# Nanobody changes against sporulation protein YabP

The target is sporulation protein YabP from Eubacteriales: MDTKKHTLSMIERKRLVITGVKEVFSFDEEEIELEIFEEGYMFLQGMDLHIVKMNVDTGELVVEGLISEIAYEEITTKKKSSVFGFFNK

The starting nanobody, numbered sequentially along its chain: DVQLVESGGGSVQAGGSLRLSCAASGRTSSLITMAWFRQAPGKEREFVVAIYVGGSSTSYADSVKGRFTISVDNAKDTVYLQMNSLKPEDTAVYYCAAAGLITILREDYDYWGLGTQVTVSS

Backbone model:
Amino acid sequence: MDTKKHTLSMIERKRLVITGVKEVFSFDEEEIELEIFEEGYMFLQGMDLHIVKMNVDTGELVVEGLISEIAYEEITTKKKSSVFGFFNK
Amino acid sequence: DVQLVESGGGSVQAGGSLRLSCAASGRTSSLITMAWFRQAPGKEREFVVAIYVGGSSTSYADSVKGRFTISVDNAKDTVYLQMNSLKPEDTAVYYCAAAGLITILREDYDYWGLGTQVTVSS
């Protein structure tokens, strides 16, 4: 299975399945920030966004909410991941 | 392994408040998400709220938005659920749960507490 192949599948602007996800940097109900293998940074904008599941084995991310914008940005400054163990230990 | 111990449940009248605690111990460094689920008699266990790594983000079920607040005390390895404006419909056993990935899906949570009863009378 090619975990680096990037696709987007969206239903009704309410459910988005993203493949090729390398890392989730941050997320809240209005914005989600990701890195995509071979594609750089990706930003989602919307309302009531939440991550249903981030499957680290396949690089698949499932997002629900109302999606208003999907944008890509070239990597010019490497972002530091905020994802450590839950209690920062 | 991870152990989760809930406390703070009890009985209150509608409109009241309760604060639940979930103390985590063991190999907590692998956890990414902690959440509260609840189960009312005769119903399936349902998602209430999740809090992600270090308190960086939260997800609330629509039925509790604006009334419930989740928070974390990293120094004590403890997650809290402040429940305000309680309704009889909030009556349930509340379970603390933890997962090694970002998820709201019940089946992805590997660690569960034994639950704490919350009863809201009209």

All structures here, and all verdicts on whether binding rises, falls or holds, are computed rather than measured.

## T103Q

In the binder's CDR3, T103 hydrogen-bonds to the backbone of target V52. Would T103Q strengthen the grip?

No, the predicted grip is far weaker, and no reliable complex emerges. Glutamine can also hydrogen-bond, but probably reaches too far to replace threonine against this strand. The starting design remains the template, the best design so far on which each step builds.

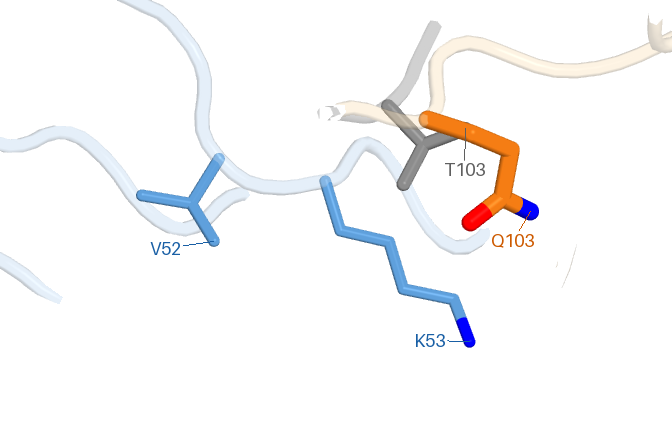
T103Q near target V52 and K53, laid onto the earlier pose, with the old side chain gray, the new one orange and target residues blue. The close-ups each come from a single predicted structure, whose polar contacts are dashed; the text follows the consensus of the predictions, so the two can differ.

## S30E + V53G

S30 in CDR1 has no steady contact with the target, while V53 in CDR2 rests against target F84 and F86. Does S30E + V53G enhance binding?

Yes, predicted binding improves, and both changes enter the template. E30 finds no lasting partner either, and G53 only grazes target F84, G85 and F86. The contacts do not explain the gain, and neither change can be credited alone.

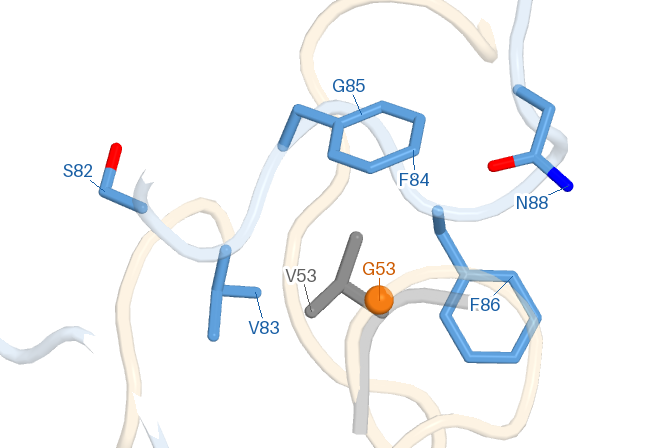
V53G beside the target stretch from S82 to F86, and N88.

## S56D

S56 in CDR2 just brushes target V83. How does S56D alter recognition of the target?

Modelled recognition worsens, so serine stays. D56 faintly contacts target F27. Binder I32 gains packing with target F84, while binder T103 loses its hydrogen bond to target V52. A negative charge may be poorly suited to these hydrophobic neighbours.

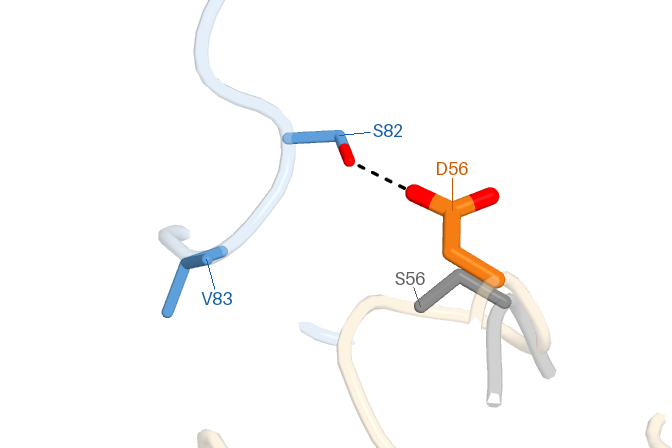
S56D near target S82 and V83.

## G53F

Binder G53 lies lightly against target F84, G85 and F86. Is G53F a gain, a loss or neutral for binding?

It is predicted to be about neutral, and the template keeps glycine. The new ring meets target F27 and binder I102 picks up target V24, but the hydrogen bond from binder T103 to target V52 disappears. These shifts may roughly cancel.

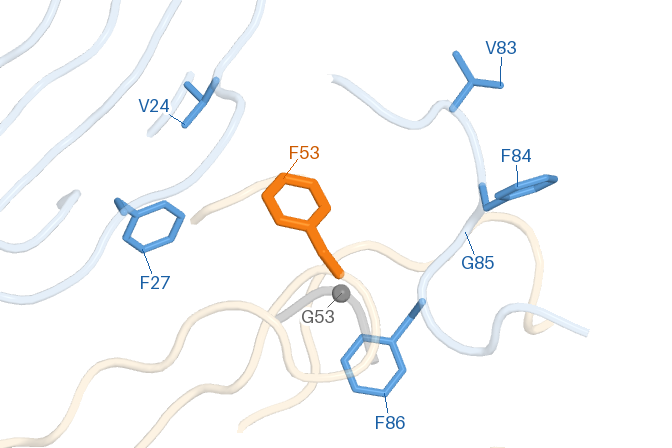
G53F among target V24, F27 and V83 to F86.

## T33I

T33 in CDR1 makes only glancing contact with target F86. Would T33I tighten the binder's hold?

No, the computed hold is far weaker, with no convincing pose, and the change is dropped. Isoleucine might seem a good partner for phenylalanine, but its extra bulk or missing hydroxyl may disturb the binder's own loops.

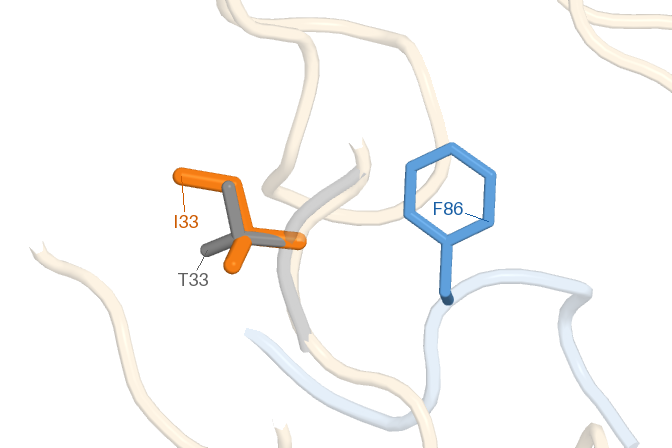
T33I near target F86, laid onto the earlier pose.

## T103A

In the template, binder T103 hydrogen-bonds to the backbone of target V52 and leans on target K53. Does T103A enhance binding?

No, it sharply reduces predicted binding and leaves the pose uncertain, so threonine stays. Alanine removes both the hydroxyl and the branch. With longer glutamine also faring badly, the site appears to need threonine's particular size and chemistry.

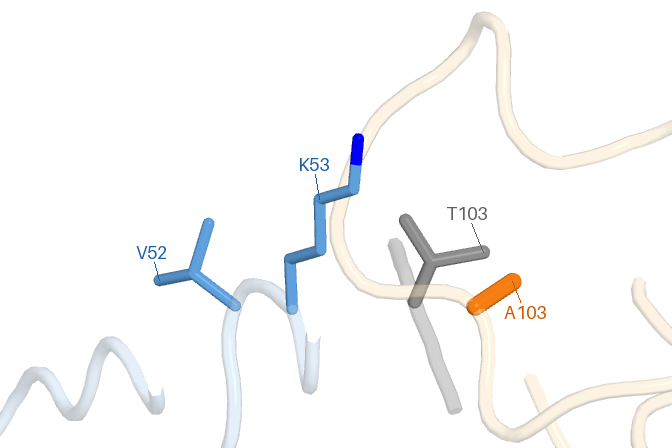
T103A near target V52 and K53, laid onto the earlier pose.

## Y52L

Y52 in CDR2 packs against target F27. What does Y52L do to recognition?

Predicted recognition becomes much worse, with no dependable complex, and tyrosine is kept. Leucine is hydrophobic but lacks the flat ring and its hydroxyl, and either could matter.

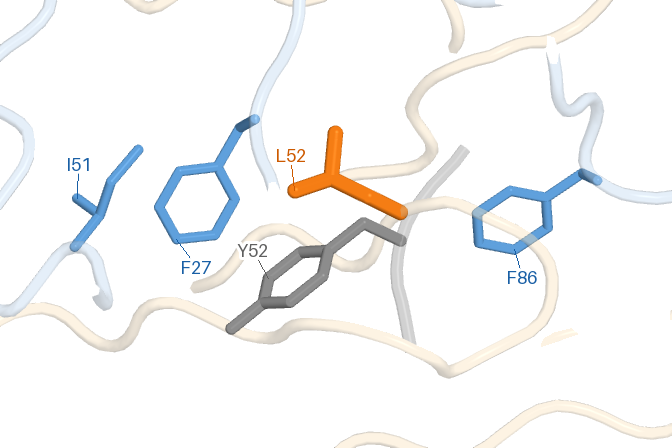
Y52L with target F27, I51 and F86.

## G54A

G54 in CDR2 forms a backbone-to-backbone hydrogen bond with target F86. Does G54A count as a gain, a loss or neutral?

It is a predicted loss and is not carried forward. A54 packs against target F86 in place of that bond. Binder I32 gains contact with target F84, and framework N74 loses target F87. Even a methyl group may hinder the close approach of backbones that glycine allows.

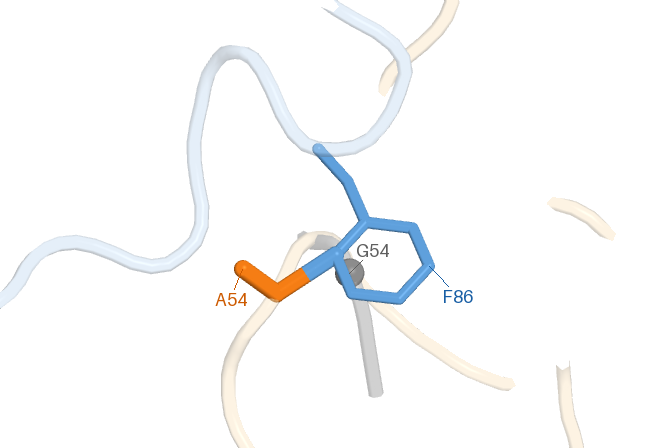
G54A beside target F86, with the old binder laid onto the new pose.

## L31F

The backbone of L31 in CDR1 hydrogen-bonds to the backbone of target F86. Would L31F strengthen the grip?

Yes, the modelled grip strengthens, and F31 joins the template. The hydrogen bond survives, and the new side chain packs against target F87. A broad ring probably covers this aromatic part of the target's loop better than leucine does.

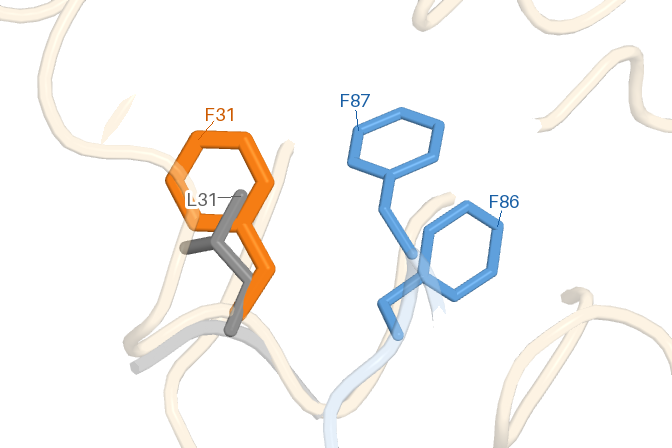
L31F with target F86 and F87.

## I32L + L101I

I32 in CDR1 skims target V83 to F86, and L101 in CDR3 lies against target K53. Does I32L + L101I enhance binding?

No, predicted binding falls steeply, and neither change is kept. L32 packs against target F84, and I101 still meets target K53. In the binder's framework, V79 gains target F87 while V72 loses target F86. Both changes move a side-chain branch, which may reshape the loops, but this step cannot apportion the cost.

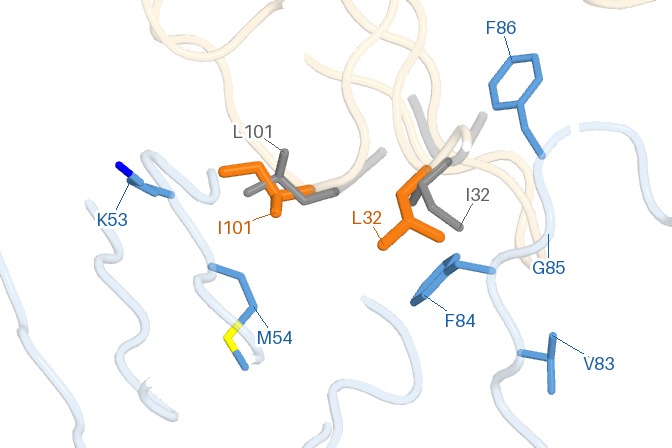
I32L + L101I with target K53, M54 and V83 to F86.

## I102L

I102 in CDR3 nestles against target F27, I51 and V83, and shares a backbone hydrogen bond with target M54. How does I102L alter recognition?

Computed recognition worsens greatly, so isoleucine stays. L102 retains the hydrogen bond and the contacts with target F27 and I51, trading V83 for packing against M54. So modest a shift hardly explains the drop, though the site may depend on isoleucine's exact shape.

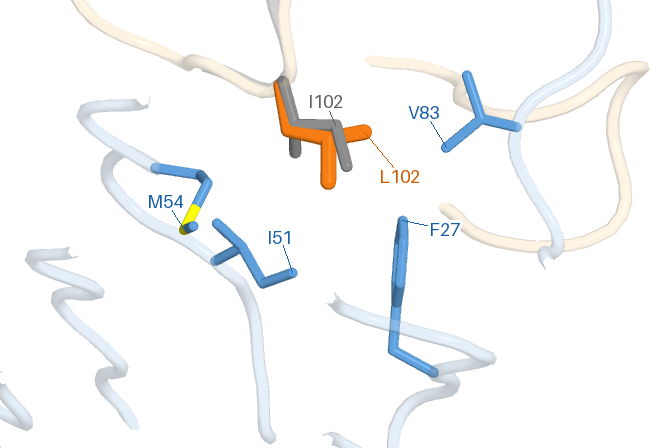
I102L among target F27, I51, M54 and V83.

## I32L

Binder I32 has only light contact with target V83 to F86. Taken alone, is I32L a gain, a loss or neutral?

The prediction is a loss, and the template stands. L32 grazes target F84 to F86, and framework V79 gains target F87, neither of which accounts for the result. The drop is smaller than with I32L + L101I, suggesting that L101I added a cost there.

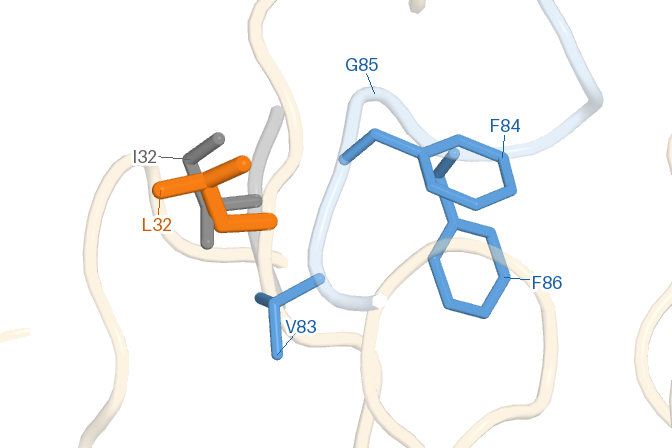
I32L beside target V83 to F86.

## G53L

Binder G53 now brushes target S82, F84 and F86. Would G53L give a firmer grip?

Yes, the grip is predicted to strengthen, and L53 enters the template. Yet leucine only grazes target F86, binder F31 loses its backbone hydrogen bond to that residue, and binder I102 loses target V83. The contacts offer no explanation. Leucine may steady CDR2, and glycine's earlier appearance in an improved design evidently did not mean this position must be small.

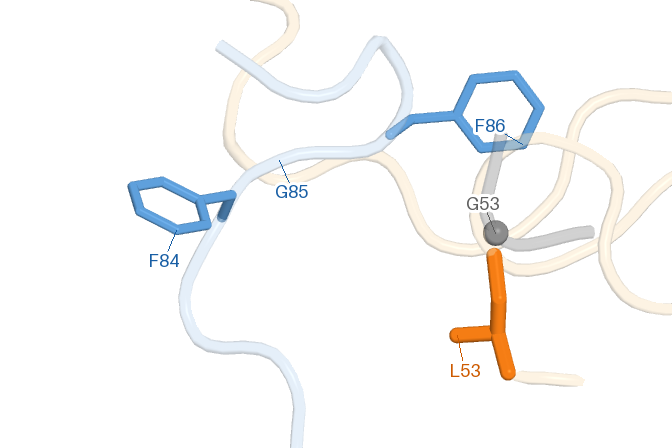
G53L near target F84, G85 and F86.

## Y52F + I104F

Binder Y52 rests on target F27. I104 in CDR3 both packs against target V52 and hydrogen-bonds with it, backbone to backbone. Does Y52F + I104F enhance binding?

No, expected binding is greatly reduced, no trustworthy pose is found, and both changes are discarded. A ring at 104 could crowd the paired strands, or the missing hydroxyl at 52 could matter. This step does not separate the two.

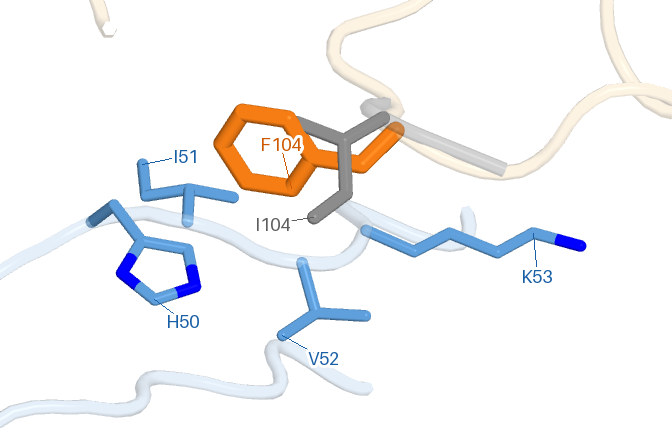
I104F beside target H50 to K53, laid onto the earlier pose.

## Y52F

The ring of binder Y52 sits against target F27. How does Y52F alone alter recognition?

Modelled recognition is far worse, so tyrosine remains. F52 still packs against target F27, which points to the hydroxyl, although no hydrogen bond from it to the target is seen. It may help organise the binder itself. This change alone could account for the previous result, leaving the effect of I104F unknown.

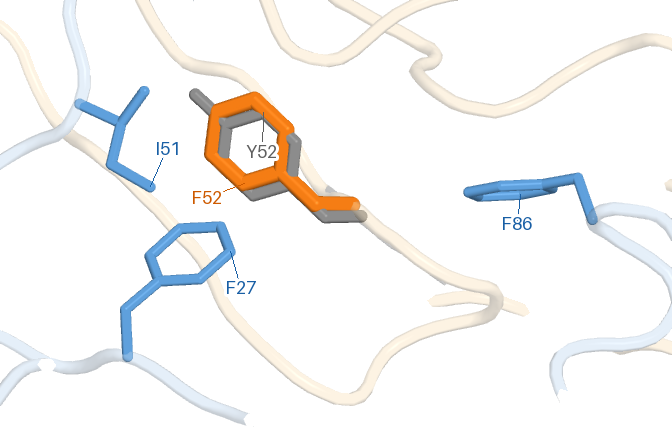
Y52F with target F27, I51 and F86.

## S57T + T103I

S57 in CDR2 packs against target F27 and hydrogen-bonds to its backbone. Binder T103 bonds to the backbone of target V52 and touches target K53. Is S57T + T103I a gain, a loss or neutral?

It is a large predicted loss with no settled pose, and neither change survives. Isoleucine keeps threonine's branching but lacks its hydroxyl, so the result fits the earlier sensitivity of position 103. The added methyl at 57 might also interfere, but it is not tested alone.

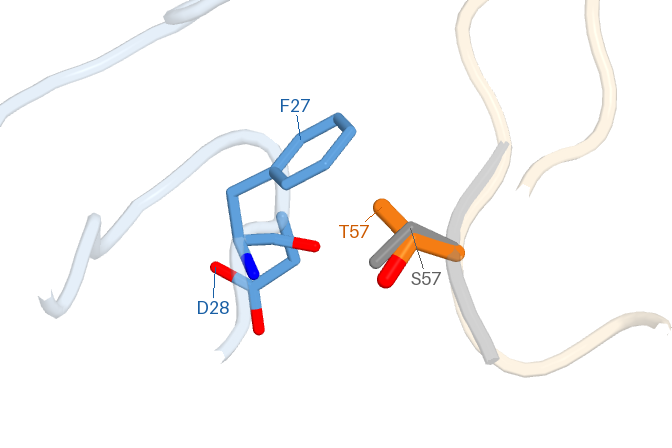
S57T near target F27 and D28, laid onto the earlier pose.

## Y52G

Binder Y52 still supplies its ring to the contact with target F27. Would Y52G strengthen the grip?

No, the predicted grip weakens severely and no credible complex forms, so the template is unchanged. Glycine gives up the whole side chain and probably loosens the loop. Together with leucine and phenylalanine, it suggests that this position needs the complete tyrosine.

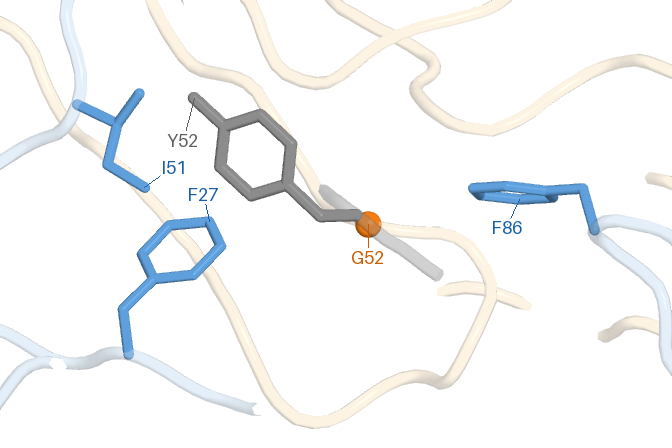
Y52G near target F27, I51 and F86, laid onto the earlier pose.

## L101F

Binder L101 packs against target K53. Does L101F enhance binding?

No, computed binding drops sharply, the pose becomes uncertain, and leucine is retained. A ring can pair well with lysine, but here it may be too bulky. Isoleucine also appeared costly, so leucine's shape probably matters.

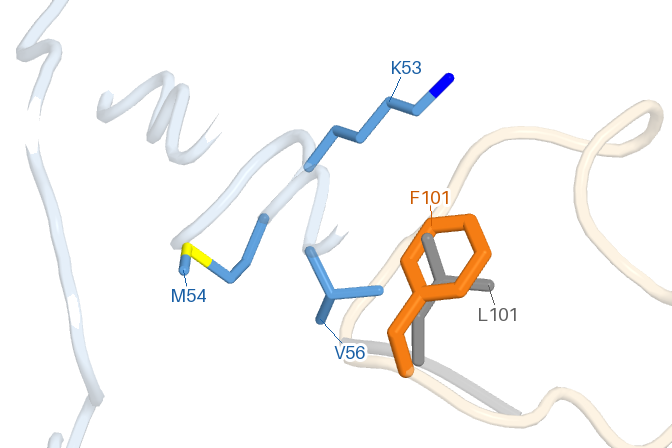
L101F near target K53, M54 and V56.

## What this target wants from a binder

The best design carries S30E + L31F + V53L. It is predicted to bind far better than the start, with moderate confidence in its modelled interface.

Its sequence is: DVQLVESGGGSVQAGGSLRLSCAASGRTSEFITMAWFRQAPGKEREFVVAIYLGGSSTSYADSVKGRFTISVDNAKDTVYLQMNSLKPEDTAVYYCAAAGLITILREDYDYWGLGTQVTVSS

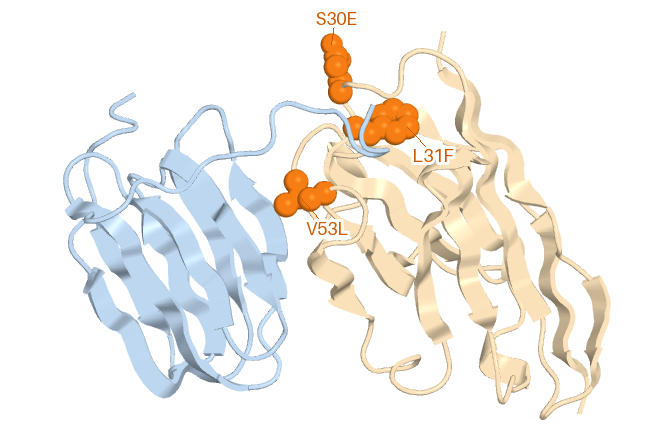
The final complex, with the target pale blue, the binder pale orange and the side chains that differ from the start as orange spheres.

The predictions favor a CDR3 that runs along the target strand from I51 to M54, with backbone hydrogen bonds from binder I102 and I104. They prefer leucine at 101, isoleucine at 102 and threonine at 103. Binder L105 adds packing against target V52 and K53, and binder D108 forms a salt bridge with K53.

Around target F27, they favor tyrosine at binder position 52, hydroxyl included, alongside I102 and a hydrogen-bonding S57.

Target F86 and F87 call for a largely hydrophobic cradle. Phenylalanine is favored at binder position 31, joined by A24, T28, M34, I51, V72 and N74. Nearby, the predictions prefer I32, T33, G54 and leucine at 53, despite their limited direct contact in the final model. Framework salt bridges, from binder K65 to target E29 and D48 and from binder D77 to target K89, complete the interface but are untested. The separate value of binder E30 is also unknown.

The predictions argue against aspartate at binder position 56, added bulk at 33, 54 or 101, and replacing Y52 or T103. Even exchanges between leucine and isoleucine can be costly, and a new contact does not by itself signal stronger predicted binding.